Antibody mutations against a SAUR family protein

The surface covered by this antibody Fv combines an acidic helix, a helix bearing hydrophobic side chains, and neighboring loops. It belongs to the target, a SAUR family protein from flowering plants (Mesangiospermae). All structures and binding effects here are computed, not measured.

Target: MAKKVKAEERRRRAPKGHFVVYVGNEMKRFVIPTYFLKIPIFQQLLDEAAEEYGYNYQLGILLPCNESSFINLIAFLKKHY

Starting design: VH: QVQLQESGPGLVKPSETLSLTCTVSGFSNGVHSYHWVRQAPGKGLEWLGVINFTRITIYNTPFTSRLTISVDTSKNQFSLKLSSVTAADTAVYYCARDNLIIIVHWGQGTLVTVSS VL: EIVLTQSPDFQSVTPKEKVTITCRASQSIGRNLHWYQQKPDQSPKLLIKHARRLLSGIPSRFSGSGSGTDFTLTINSLEAEDAATYYCQQNNKDIQTFGQGTKLEIK

Predicted complex (target, then binder):
């Protein structure tokens, strides 16, 4: 019971004001501030993800970019917003 | 619509530096990275490297000691310098722009011949 | 380095035939595989992104499939205008690579 719930919570759990995305072939987990949802370049990435993977997936939000490019994008967005 | 145009000398002597500029024009939303890709006559496409919007460069392994990619945002230009060229560097050079990380827009290409 | 190996290198085909081109990656790249078409004396043109997503304006006779290491590009009923060289390309890691290309000619 606790083991299974903990594993599923690990996939979906984020601090207040944040949400989880998965990036790349390795499905690397990232915790993202929710204010990113209002930033146009991040919205473009979400639109690409929806186009590629559809809506309402049980796996959470999977983004169609590689880890290194995503890390650079996060750093840029945190610095300028 | 985005347009990319390569410019630079079409003939370069062996051991010298090949230098090209790509001018980017047209309307664009988003954040983009800029790539150089080349194609030797009758051969396939070879990815040379990229400069991203944070000015981080990534070069293909064979070119790490000879290749420099730079950007001048005030002129909407990015550049390629390839030092110590040989006949093996004779190719059509394309500049390109990605949409996020997928190359979508290509220049027309410019032939650079390395010859004495 | 991720090596992409295409097959065949060259194929002479008759119009209306079905053509299948394969691309194999030296390690798993998920769906980070894209297909480009290059007609003679032209720049490459993106056809399919993320292994299977057909770009707007590309004829529905083109399709892509695969994930991991094995990918295919299919042209269901070849048209004369499809005579070109086709490249797969990966962006799974920082250093991007192209396959060696597959040249299609119309017989």

Numbering is sequential along each chain. Binder residues are marked VH or VL, and unmarked residues are the target's. Each mutant is made from and compared with the template, the best design so far.

1. VH Ile101 rests against Cys65, and VL Ser28 hydrogen-bonds to Asn25. What do VH I101A and VL S28Y do together? Result: The pair is predicted to be severely damaging, and no reliable binding arrangement emerges. Lost packing or a disrupted hydrogen bond could be responsible.

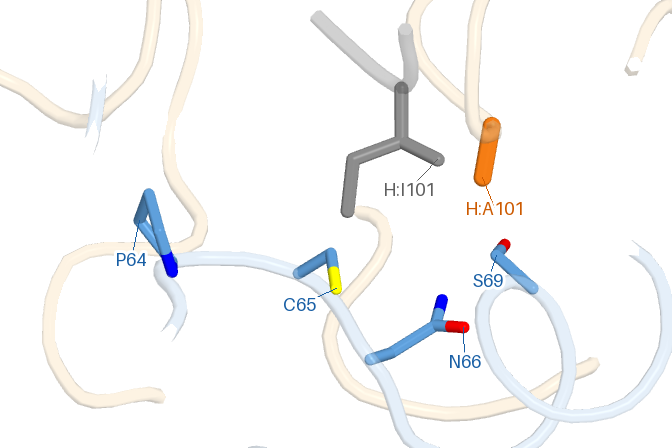
VH I101A near Pro64, Cys65, Asn66 and Ser69, with the old side chain gray, the new one orange and target residues blue. Dashes in these pictures mark polar contacts in a single prediction; the description keeps to bonds found in a majority of the models.

2. Framework residue VL Lys49 forms salt bridges with Glu48 and Glu51, while VL His50 lies against Glu52 and Pro64. How does VL K49Y with VL H50W fare? Result: Predicted binding is far weaker. The model cannot place this mutant confidently, perhaps because of lost charge pairing, added bulk or both.

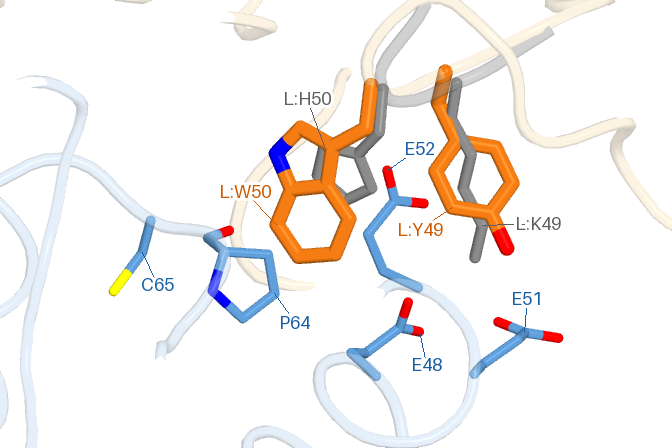
VL K49Y and H50W, overlaid on the template's pose, near Glu48, Glu51, Glu52 and Pro64.

3. VH Ile56, in CDR-H2, grazes Asn72. What follows from VH I56Y? Result: It is predicted to be neutral and is not kept. The ring settles against Asn72, but this contact apparently adds little.

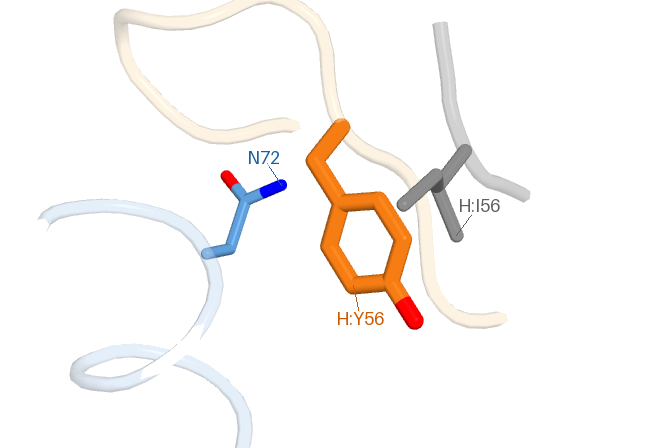
VH I56Y beside Asn72.

4. VL Asn92, in CDR-L3, lightly contacts Asn25 and Asn66. What does VL N92L do? Result: It is predicted to be strongly deleterious. No dependable complex emerges, possibly because a hydrophobic side chain is ill suited to these polar neighbors.

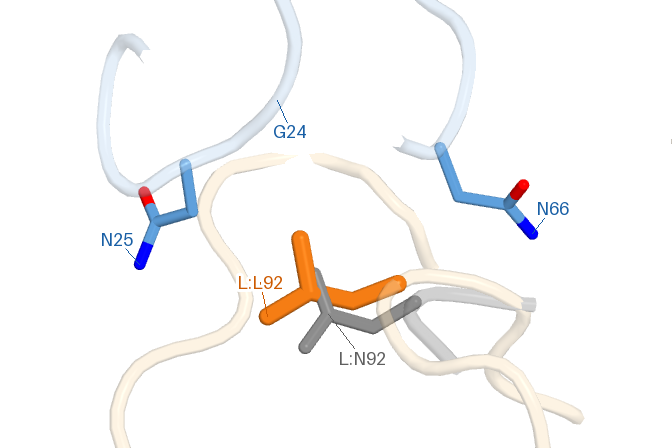
VL N92L near Gly24, Asn25 and Asn66.

5. VL Arg31 and VL Arg53 both form salt bridges with Glu52. The former also touches Tyr53, and the latter hydrogen-bonds to the Glu51 backbone. What happens with VL R31I plus VL R53Y? Result: Predicted binding is much weaker, with no trustworthy pose. Removing two positive charges opposite an acidic helix is a plausible cause, though neither mutation is isolated.

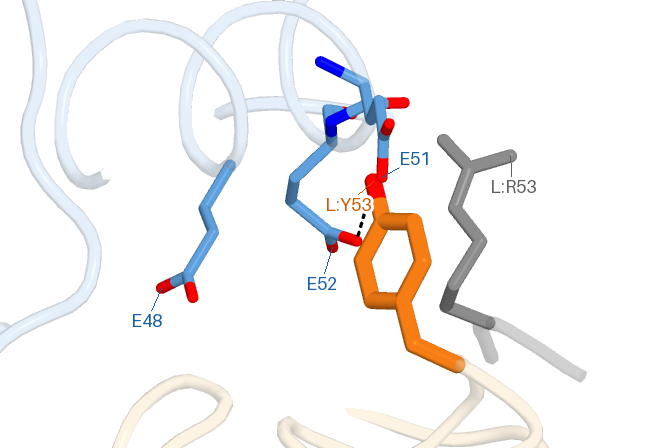
VL R53Y near Glu48, Glu51 and Glu52.

6. VL Asn92 still sits at the edge of Asn25 and Asn66. How does VL N92D fare? Result: It is predicted to be tolerated, and the template stands. Its own contacts stay faint, while VL Lys93 gains a salt bridge to Glu26 and VL His50 a hydrogen bond to the Pro64 backbone. Unlike leucine, aspartate remains polar, which may be what matters here.

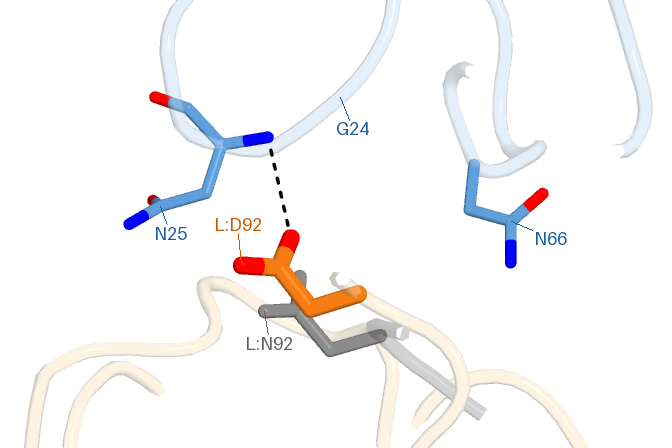
VL N92D near Gly24, Asn25 and Asn66.

7. VH Ile56 brushes Asn72, and VH Asn99, in CDR-H3, hydrogen-bonds to Gln44. What is the effect of VH I56K with VH N99H? Result: The combination is predicted to be damaging. Its placement is uncertain, so loss of the Gln44 bond is only one possible explanation.

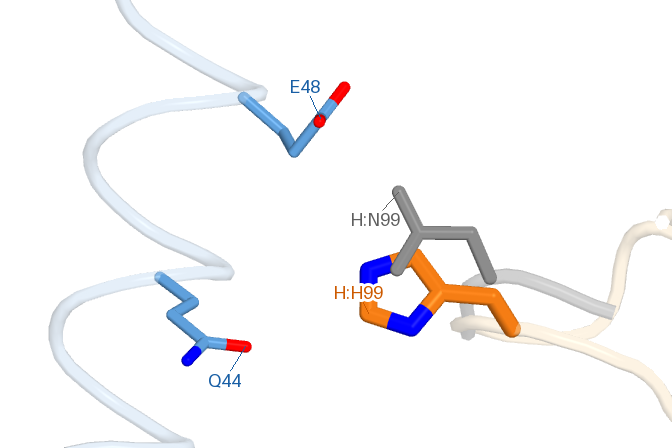
VH N99H near Gln44 and Glu48.

8. VH Ile101, in CDR-H3, contacts Cys65. What does VH I101S do? Result: It is predicted to be neutral and is not adopted. Serine trades that packing for a hydrogen bond to Asn66. Among other shifts, VH Leu100 reaches Leu73 and VL Arg53 loses its salt bridge to Glu52, so gains and losses may cancel.

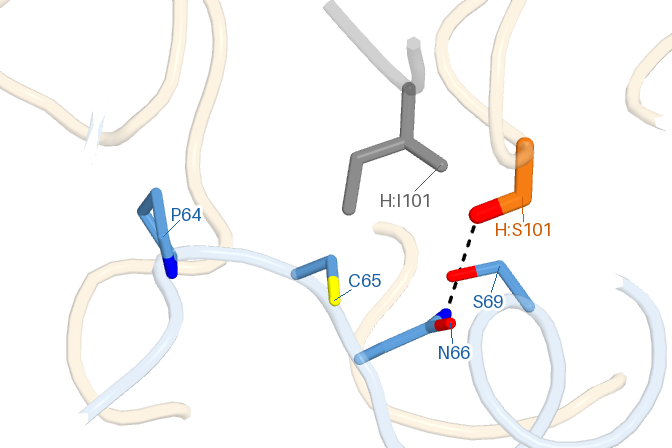
VH I101S near Pro64, Cys65, Asn66 and Ser69.

9. VL His50, in CDR-L2, leans on Glu52 and Pro64. How does VL H50Q compare? Result: Predicted binding is weaker, and the complex is poorly defined. Flexible glutamine may be unable to reproduce the fit of the compact histidine ring.

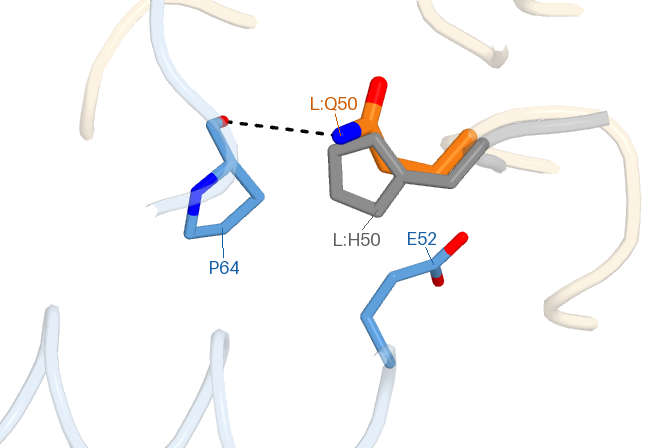
VL H50Q near Glu52 and Pro64.

10. VH Ile58 makes no consistent target contact, while VH Ile101 meets Cys65. What comes of VH I58T with VH I101F? Result: The pair is predicted to be beneficial, and this mutant becomes the template. VH Thr58 likewise lacks a steady contact, but VH Phe101 spans Cys65, Ser69 and Leu73. The larger ring plausibly helps by bridging loop and helix, although the two contributions cannot be separated.

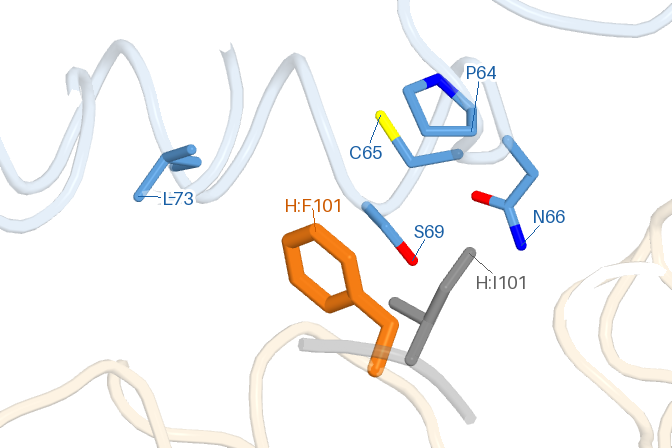
VH I101F near Pro64, Cys65, Ser69 and Leu73.

11. VL Ile29, in CDR-L1, scarcely reaches Asn25. What does VL I29L change? Result: Predicted binding is about the same, so isoleucine stays. Leucine is equally peripheral, as might be expected of a similar hydrophobic side chain.

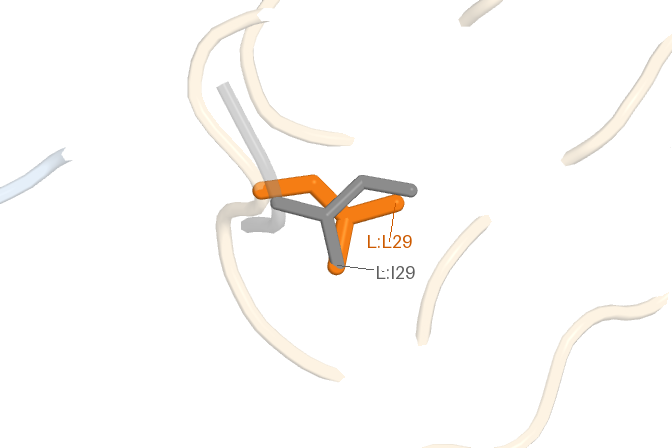
VL I29L, with no target residue close enough to draw.

12. In the current template, VH Thr54 of CDR-H2 only skims Asn72 and Phe76. How does VH T54L fare? Result: It is predicted to be advantageous and is carried forward. Leucine packs against both residues, probably because its longer nonpolar side chain reaches the helix more fully.

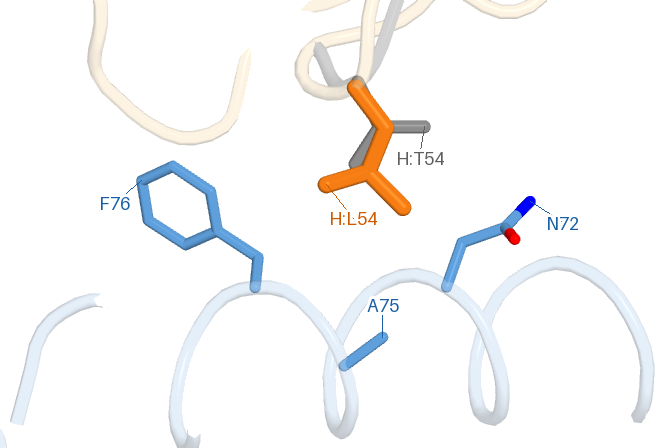
VH T54L near Asn72, Ala75 and Phe76.

13. VH Leu54 now lies against Asn72 and Phe76. What follows from VH L54W? Result: It is predicted to be highly deleterious, so leucine remains. Tryptophan keeps both contacts, adds Ala75 and Lys79, and hydrogen-bonds to the Asn72 backbone. These contacts do not explain the loss, though the bulky ring may strain the overall fit.

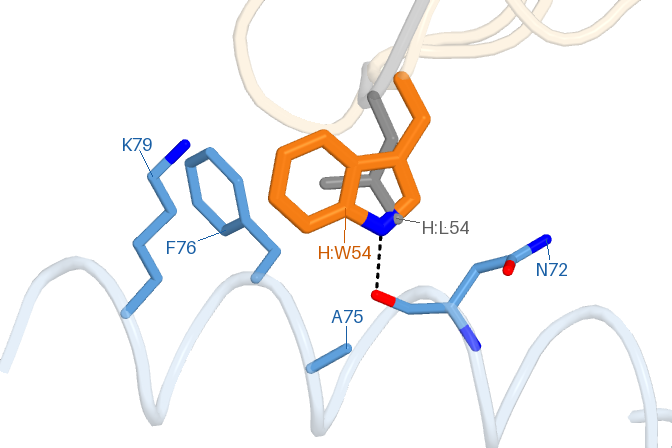
VH L54W near Asn72, Ala75, Phe76 and Lys79.

14. VH Asn99 makes only marginal contact with Gln44 in this template. What does VH N99K do? Result: It is predicted to be tolerated but is not retained. Lysine also just brushes Gln44, and its charge appears to find no partner.

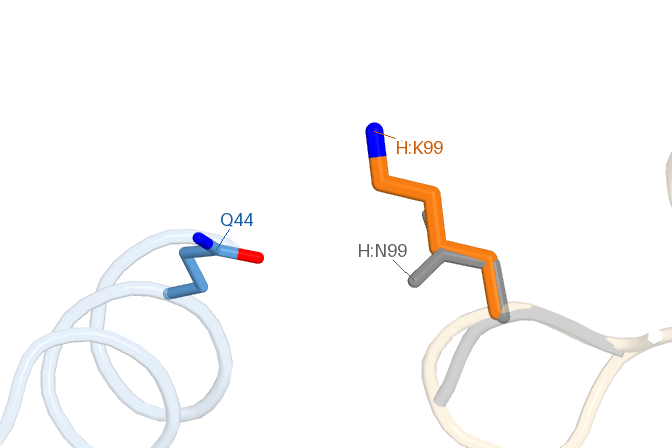
VH N99K beside Gln44.

15. VL Asn32, in CDR-L1, has a glancing contact with Asn25. What is the effect of VL N32F? Result: Predicted binding is stronger, and the mutation joins the template. The ring fits against Gly24, Asn25, Pro64 and Cys65, likely filling space between two target loops.

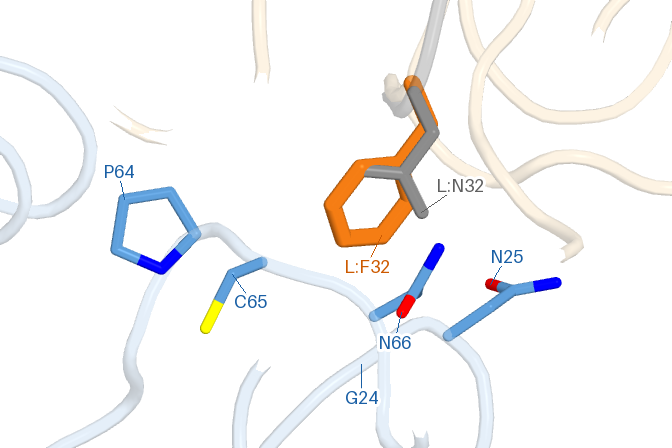
VL N32F near Gly24, Asn25, Pro64 and Cys65.

16. VH Tyr34 has no stable target contact, and VL Lys93 grazes Asn66. How does VH Y34L with VL K93N fare? Result: The pair is predicted to be neutral, and neither is kept. Contacts at both positions are unchanged. New ones elsewhere, including VH Leu100 against Glu48 and a VL Arg31 hydrogen bond to the Glu52 backbone, bring no evident gain.

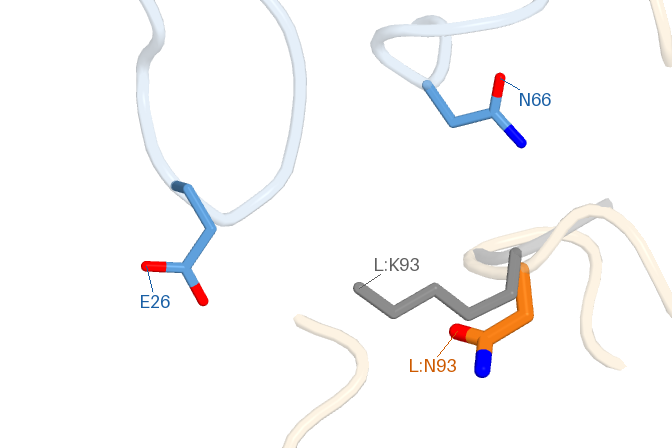
VL K93N near Glu26 and Asn66.

17. VH Ile56 remains at the fringe of Asn72. What does VH I56K do alone? Result: Predicted binding is essentially unchanged, and the template stands. Lysine hardly engages Asn72 either. This suggests that VH N99H, or the combination, hurts mutant 7, although the templates differ.

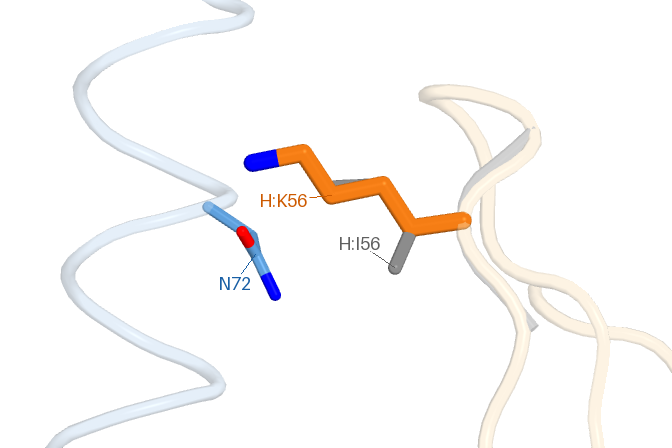
VH I56K beside Asn72.

The best design of the series carries VH T54L, VH I58T, VH I101F and VL N32F. Its predicted binding is far stronger than that of the starting design, and its interface is modelled with confidence.

Final design: VH: QVQLQESGPGLVKPSETLSLTCTVSGFSNGVHSYHWVRQAPGKGLEWLGVINFLRITTYNTPFTSRLTISVDTSKNQFSLKLSSVTAADTAVYYCARDNLFIIVHWGQGTLVTVSS VL: EIVLTQSPDFQSVTPKEKVTITCRASQSIGRFLHWYQQKPDQSPKLLIKHARRLLSGIPSRFSGSGSGTDFTLTINSLEAEDAATYYCQQNNKDIQTFGQGTKLEIK

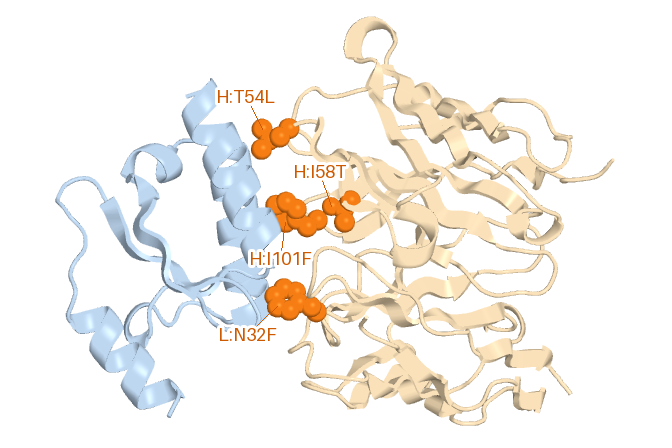
The final complex, with the target pale blue, the binder pale orange and side chains that differ from the start as orange spheres.

Against this target, the predictions favor hydrophobic packing in two areas. VH Phe53, VH Leu54 and VH Phe101 cover the helix from Ser69 to Phe76, with VH Val31 alongside at Ile41 and Leu73. An aromatic ring at VL position 32 covers the loops around Asn25 and Pro64.

They also favor keeping VL Arg31, VL Lys49, VL His50 and VL Arg53 opposite the acidic helix, with small polar side chains at VL positions 28 and 92. VL Asp94 keeps its hydrogen bond to Ser68, though no mutant tests it, and VH position 56 accepts varied chemistry without benefit.

The changes to avoid are tryptophan at VH position 54, leucine at VL position 92, glutamine at VL position 50, and paired replacements of the basic VL residues with bulky uncharged ones. Extra contacts alone do not ensure stronger predicted binding: the size and polarity of each side chain must suit its patch of the target.